# Tuning a nanobody against an Immunity protein 35 domain

The starting design is a 122-residue nanobody (VHH) that brings all three of its binding loops, CDR1, CDR2 and CDR3, against a bacterial Immunity protein 35 domain-containing protein. All structures and effects on binding described here are computed predictions, not laboratory measurements.

Target sequence: MVTRNQARHLVRSQLKGCTAEIGCEVEIIDSATLERPLGWVFFYQSREFLLTGNSSSRLAGNAPLIVNRHSGRISVTGTAEPVEEYIARYEASLASGAD

Starting nanobody: EVQLVESGGRLVRTGGSLRLSCAASGRTFGIDTMGWFRQAPGKEREVVAAIMMSDGRTWHADFVKGRFTISRDNAKNTVYLQMNSLKPEDTAVYYCAASRGPTTKDPNANYWGQGTQVTVSS

Predicted starting complex, target first:
Amino acid sequence: MVTRNQARHLVRSQLKGCTAEIGCEVEIIDSATLERPLGWVFFYQSREFLLTGNSSSRLAGNAPLIVNRHSGRISVTGTAEPVEEYIARYEASLASGAD
Amino acid sequence: EVQLVESGGRLVRTGGSLRLSCAASGRTFGIDTMGWFRQAPGKEREVVAAIMMSDGRTWHADFVKGRFTISRDNAKNTVYLQMNSLKPEDTAVYYCAASRGPTTKDPNANYWGQGTQVTVSS
């Protein structure tokens, strides 16, 4: 079992590890974090865009991350569909026992 | 339902210093950023400095780097702007802003204070 703060820390650590691949520093958007029975969904964006609103700093393809509260495992969603579709499939997979 | 109240704006001479304060109240949980904007007559508001509420990291516009510093006091939900080496060009109404999500000029996406006047005389 992990807490929300532990889950947030895991996501932040993973995002920091990907800074070179992403091409800029990013931050979790705390106001957008969703809590679900199985865990949390974290959204992120470029730090510069969050602080300045400058559209040239805005990331695309910044898929939200799901953290399972029991395992602490991070699952990457996508940006091709609304986030709710990724969440629904993730939750269905756990309910059916598919790992 | 976030209220922001700025204070500290006044008349100062060129080269002087001033400290602005912004007190946030109401439903302040979940605010991602706070910052200072300024607006001179006939101009659009422009972002001066901003701070990430999660970790206190800051950003400053190039036209104020080395002169202005944003900071905060978490215990009181108060954000400050220390303004040094003031120039006549810094004359404006300074607004505090708070945002859930990205900082923006959109009035529906930010909370704004009423503004505090800073006037820098030669």

Residues are numbered sequentially along each chain, not by an antibody scheme.

The nanobody gathers around the end of a target helix that carries Phe49, Leu50, Leu51 and Thr52. Binder residues Thr33, Ala50, Met52, Trp59, Pro102 and Thr103 enclose this largely nonpolar patch. On one flank, binder Asp32 and Arg100 meet target Ser31. On another, binder Asp55 and Arg57 face a charged surface made of target Arg12, Glu25, Glu27 and Arg47.

Each variant is made from, and compared with, the best design so far, called the template.

## CDR1 and CDR3 around the helix end

T33V, in CDR1, is predicted to destabilize the complex greatly. The binder's threonine rests against target Leu50 and Leu51, whereas the valine variant cannot be placed reliably on the target. Valine keeps the branched shape and trades a hydroxyl for a methyl group, which would ordinarily suit leucine neighbors, so the contacts do not explain the result.

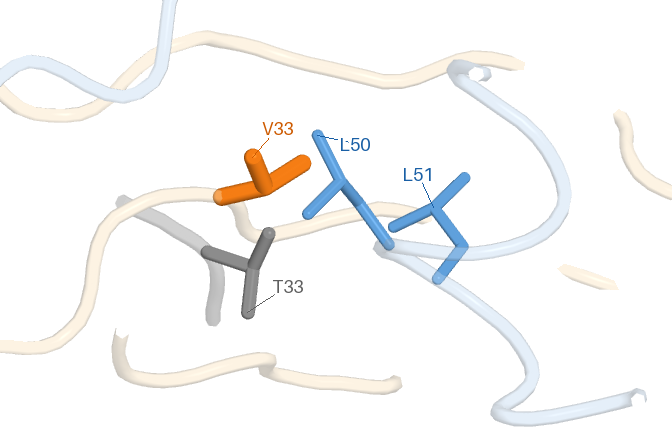
T33V beside target Leu50 and Leu51, with the old side chain in gray, the new one in orange and target residues in blue. The close-ups each come from a single predicted structure, whose polar contacts are dashed; the discussion ignores those that don't recur across predictions.

With D32E, also in CDR1, the nanobody is expected to be a much weaker binder. Its Asp32 hydrogen-bonds to the backbone of target Asp30 and Ser31 and to the Ser31 side chain, despite the like charge of Asp30. Glutamate yields no trustworthy bound arrangement. Since the charge is unchanged, the extra methylene probably carries the carboxylate past the spot where those bonds can form.

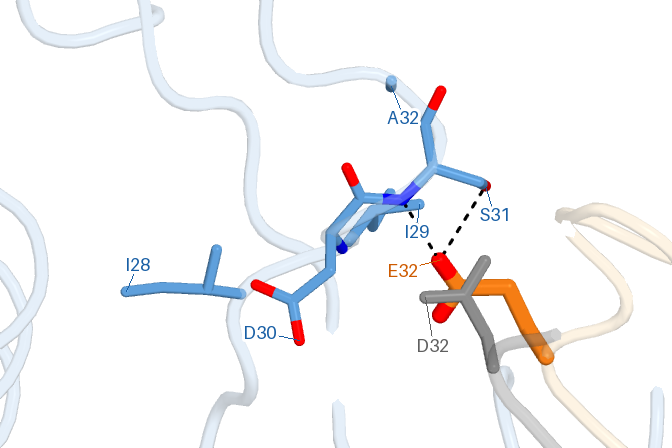
D32E next to the target stretch from Ile28 to Ala32.

The CDR3 mutation T103H sharply destabilizes the predicted complex. Binder Thr103 makes backbone-to-backbone hydrogen bonds with target Leu50 and Gly53, while its side chain bonds to the backbone of Leu50 and Leu51 and lies against Leu51 and Thr52. With histidine, the nanobody's position becomes uncertain. The ring may be too bulky for a place where the two backbones run so close.

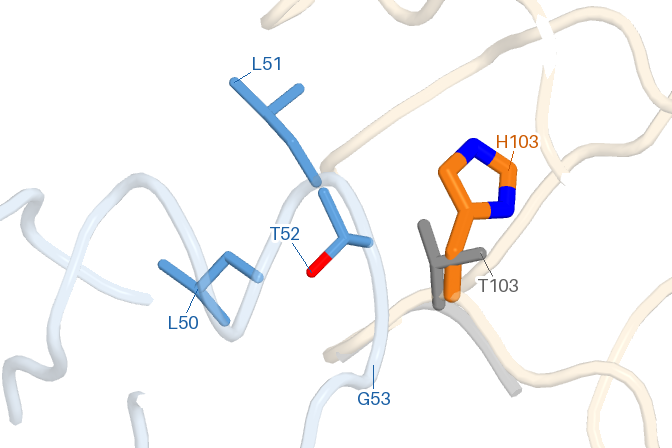
T103H with target Leu50, Leu51, Thr52 and Gly53.

T103N is expected to give a far weaker binder as well. Threonine's close fit against the end of the target helix gives way to a model too uncertain to read. Asparagine can also form hydrogen bonds, so polarity alone seems insufficient here, and the branched shape of threonine may matter more. The starting design remains the template.

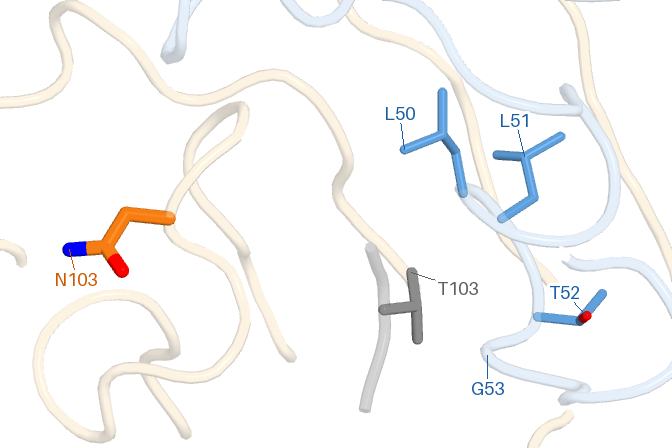
T103N, overlaid on the template's pose, with target Leu50 through Gly53.

## CDR2 at the charged flank

D55S, in CDR2, is predicted to stabilize the complex and becomes the template. Binder Asp55 forms a salt bridge with target Arg12, but it also sits near the negative charge of target Glu27. Serine gives up the salt bridge and hydrogen-bonds to Glu27 instead. Elsewhere, binder Arg57 loses its salt bridge to target Glu25, and binder Thr103 loses contact with target Thr52.

Turning a repulsion into a hydrogen bond appears to outweigh these losses. On a surface of mixed charge, a salt bridge is best judged together with the other charges around it.

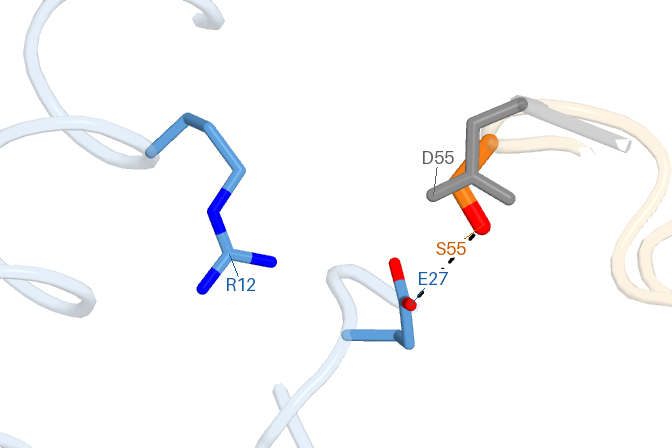
D55S with target Arg12 and Glu27.

## The leucine pair and the Ser31 flank

T33V, now made alongside Ser55, is again predicted to destabilize the complex severely. In this template binder Thr33 only grazes target Leu50, and the valine variant has no dependable placement. So light a contact does not account for so large an effect. The hydroxyl might help set the loops in this particular sequence, but that is conjecture.

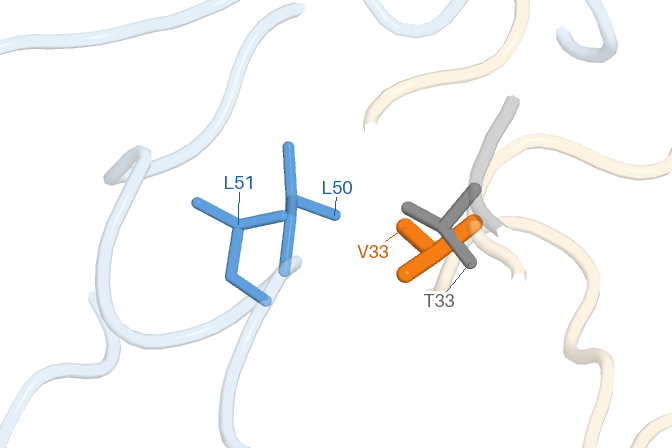
T33V in the Ser55 template, with target Leu50 and Leu51.

A much weaker binder is expected from R100S, in CDR3. Binder Arg100 leans on target Ser31 without forming a salt bridge to the target, and after the mutation no binding mode is well defined. Arginine offers a long surface for packing as well as a charge, and serine is probably too short to replace it.

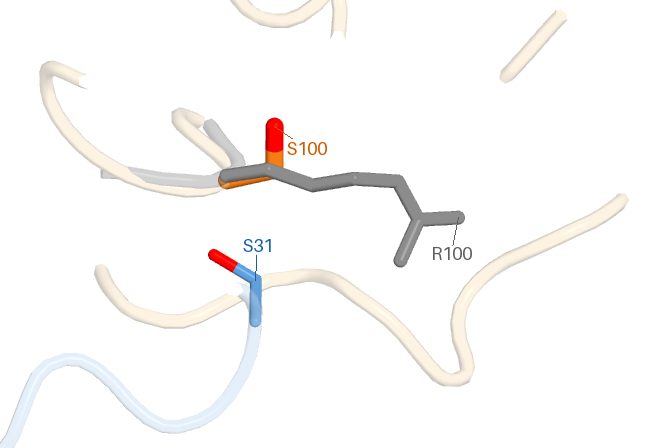
R100S near target Ser31.

D32T, back in CDR1, is predicted to destabilize the complex by a wide margin. Here binder Asp32 touches target Ile29 in addition to its hydrogen bonds with Asp30 and Ser31, while threonine leaves the docking unresolved. A neutral hydroxyl is unlikely to reproduce what a carboxylate does against the backbone. Together with D32E, this suggests that the site depends on both the length and the chemistry of aspartate.

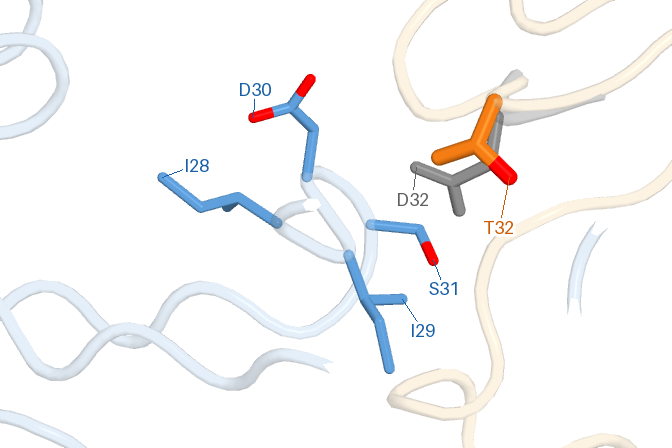
D32T, overlaid on the template's pose, with target Ile28 through Ser31.

## The CDR2 face and the CDR1 rim

A50Y, at the base of CDR2, is expected to make a far weaker binder. The methyl group of binder Ala50 sits against target Leu51, and the tyrosine variant finds no convincing fit. Where alanine already reaches the target, there is probably little room for an aromatic ring, which could hold the two surfaces apart.

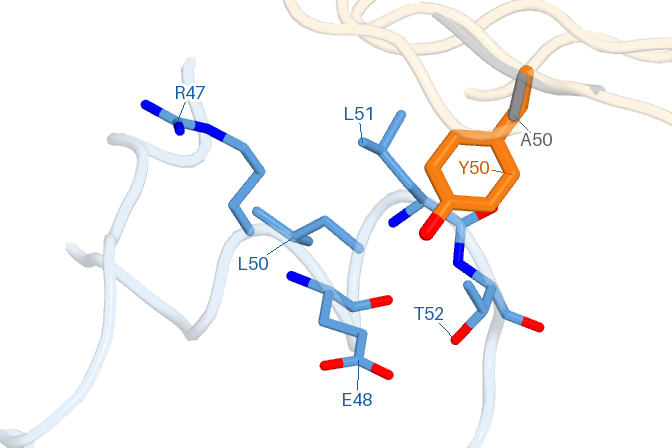
A50Y, overlaid on the template's pose, with target Arg47, Glu48, Leu50, Leu51 and Thr52.

The nearby mutation M52R strongly destabilizes the modelled complex. Binder Met52 lies across target Glu27, Leu50 and Leu51, but no reliable contacts can be assigned to arginine. Although arginine could in principle pair with Glu27, its charged tip is costly to bury beside leucines. The flexible, nonpolar methionine seems the better match.

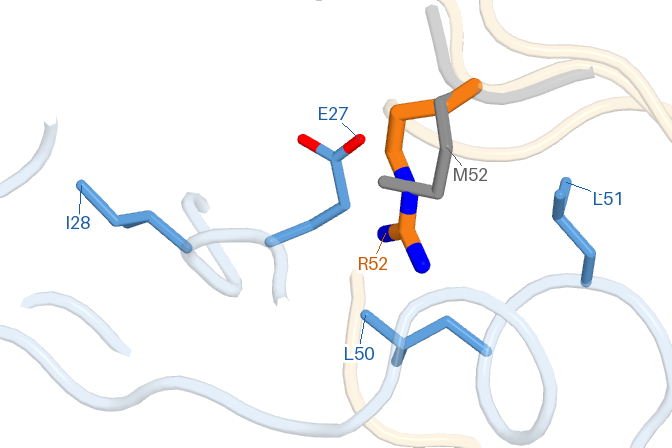
M52R, overlaid on the template's pose, with target Glu27, Ile28, Leu50 and Leu51.

With S55H, further along CDR2, the prediction is for a much weaker binder. Ser55 of the template hydrogen-bonds to target Glu27, whereas the histidine variant does not settle into a clear orientation. Histidine can donate a hydrogen bond too, but its larger, rigid ring may be unable to do so from the same backbone position.

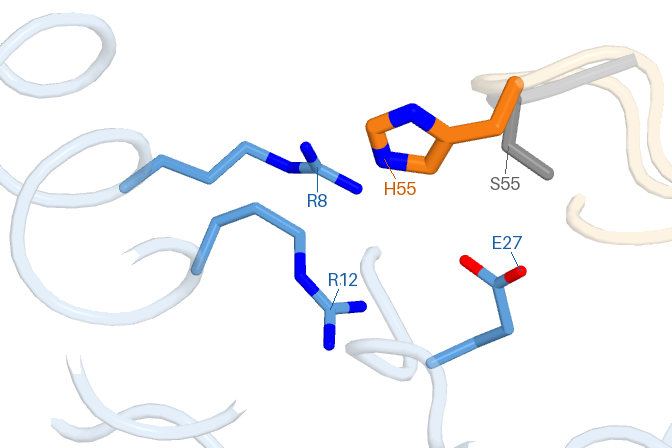
S55H, overlaid on the template's pose, with target Arg8, Arg12 and Glu27.

G30A, in CDR1, is predicted to destabilize the complex heavily. Binder Gly30 makes only glancing contact with target Ser31, and the alanine variant cannot be positioned with any certainty. The contacts offer little explanation. Glycine permits backbone angles that other residues disfavor, so it may shape the loop that presents binder Asp32. The template still carries D55S alone.

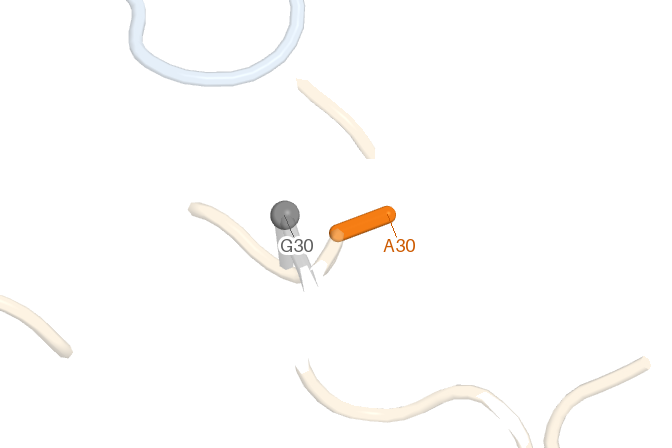
G30A, overlaid on the template's pose, with no target residue near enough to be drawn.

## The side chains surrounding target Leu51

T103I, in CDR3, is expected to give a stronger binder and joins D55S in the template. Before the mutation, binder Thr103 has a backbone-to-backbone hydrogen bond with target Leu50, side-chain bonds to the backbone of Leu50 and Leu51, and a packing contact with Leu51. Isoleucine cannot make the side-chain bonds. It keeps the backbone bond to Leu50 and the contact with Leu51, however, and restores the backbone bond to target Gly53 seen in the starting design.

The hydroxyl is therefore dispensable in the model. Isoleucine, like threonine, branches at its beta carbon, while histidine and asparagine do not. That shape may hold the backbone in a suitable geometry, with the added nonpolar surface suiting the neighboring leucine.

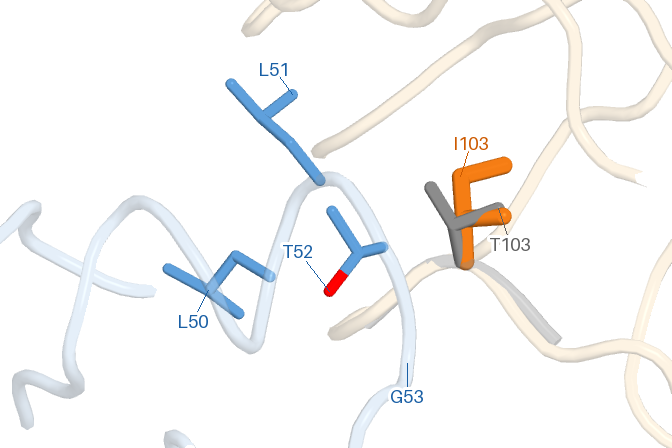
T103I with target Leu50, Leu51, Thr52 and Gly53.

M52R, repeated with Ile103 in place, is predicted to destabilize the complex greatly. Whereas binder Met52 spans target Glu27, Leu50 and Leu51, arginine touches Leu51 and hydrogen-bonds to the Leu50 backbone, and the nanobody shifts. In the new position, binder Thr33 reaches target Leu51, binder Arg57 meets target Glu27, and the backbone of binder Thr58 bonds to target Arg47.

Meanwhile, binder Asp32 draws away from target Ile29 and Asp30, escaping the like charge but losing its packing and its bond to the Asp30 backbone. The new contacts apparently cannot make up for the loss of methionine's fit and the disturbance at Asp32.

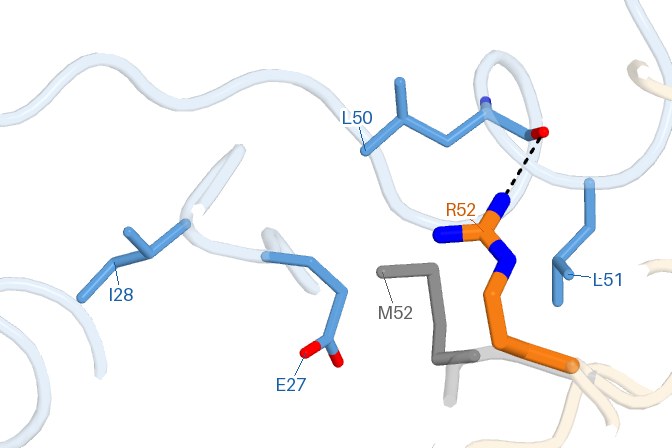
M52R in the Ile103 template, with target Glu27, Ile28, Leu50 and Leu51.

T33V, made on the template with both Ser55 and Ile103, is predicted to stabilize the complex and is carried forward. Binder Thr33 contacts only target Leu50 here, while valine lies against both Leu50 and Leu51, plausibly giving the pair a more complete nonpolar cover.

The same mutation is strongly unfavorable in the earlier predictions, and the only sequence difference from its previous test is T103I. Its effect thus depends on binder position 103. Isoleucine may steady the arrangement enough for valine to contribute, although the contacts do not establish a mechanism.

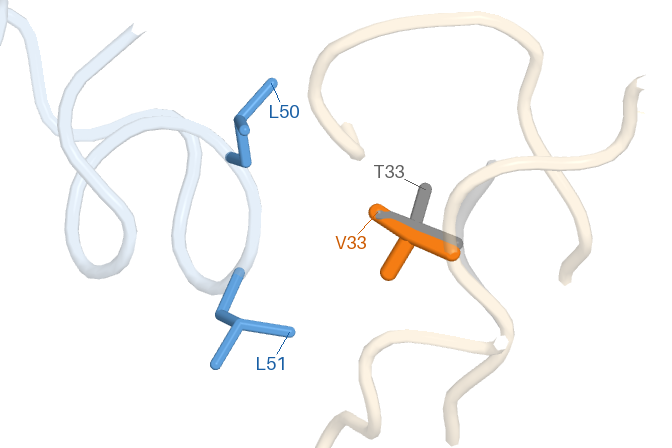
T33V in the template carrying Ser55 and Ile103, with target Leu50 and Leu51.

R57G, in CDR2, leaves the predicted stability of the complex about the same, so the template keeps its arginine. Binder Arg57 rests against target Arg47, which brings like charges together. Glycine merely brushes target Glu27, Arg47 and Leu51. The lost packing and the relieved repulsion may roughly cancel.

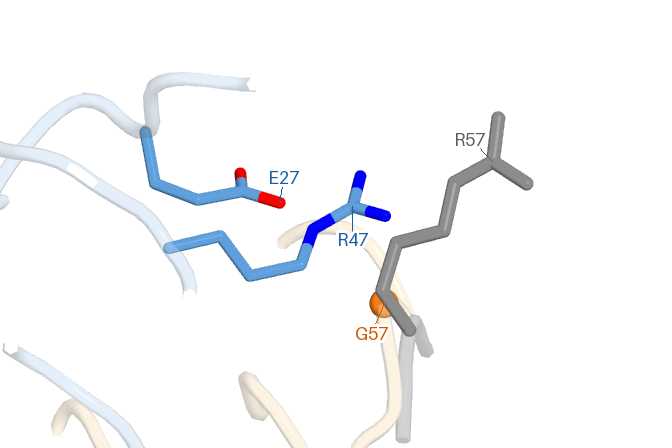
R57G with target Glu27 and Arg47.

## The interface as a whole

The best design overall is T33V+D55S+T103I, which is expected to be a much stronger binder than the starting nanobody. Its interface is predicted with confidence.

Final nanobody: EVQLVESGGRLVRTGGSLRLSCAASGRTFGIDVMGWFRQAPGKEREVVAAIMMSSGRTWHADFVKGRFTISRDNAKNTVYLQMNSLKPEDTAVYYCAASRGPITKDPNANYWGQGTQVTVSS

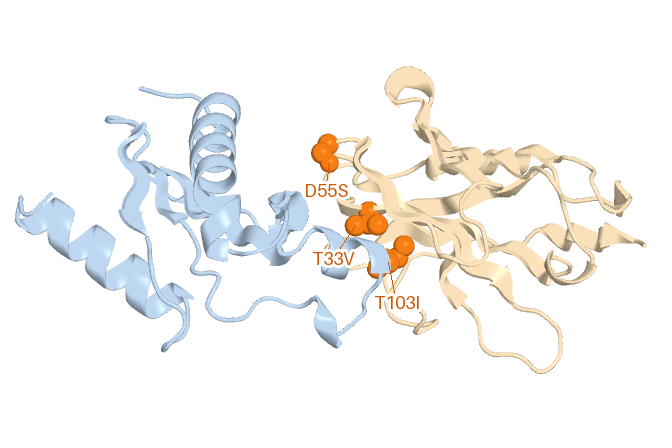
The whole final complex, with the target in pale blue, the binder in pale orange and the side chains of T33V+D55S+T103I as orange spheres.

The predictions favor a close, nonpolar enclosure of target Leu50 and Leu51. On the binder, this means a small Ala50 and a flexible, uncharged Met52, along with Trp59 and Pro102, which make contact but are not varied here. Binder position 103 does best with a beta-branched side chain, preferably isoleucine, and with its backbone bonded to target Leu50. Valine is favored at binder position 33 only once that isoleucine is present.

On the flanks, the predictions favor binder Asp32 against the backbone of target Asp30 and Ser31, with binder Gly30 and the long Arg100 retained nearby. Binder position 55 suits a small, neutral hydrogen-bond donor facing target Glu27, and in the final model binder Ser54 also bonds to target Arg8. The side chain of binder Arg57 appears to add little overall.

The changes to avoid in the binder, as modelled, are bulky rings at positions 50, 55 and 103, asparagine at 103, arginine at 52, glutamate or threonine at 32, alanine at 30, and serine at 100. Even a mutation as modest as threonine to valine needs to be judged in the template that will carry it.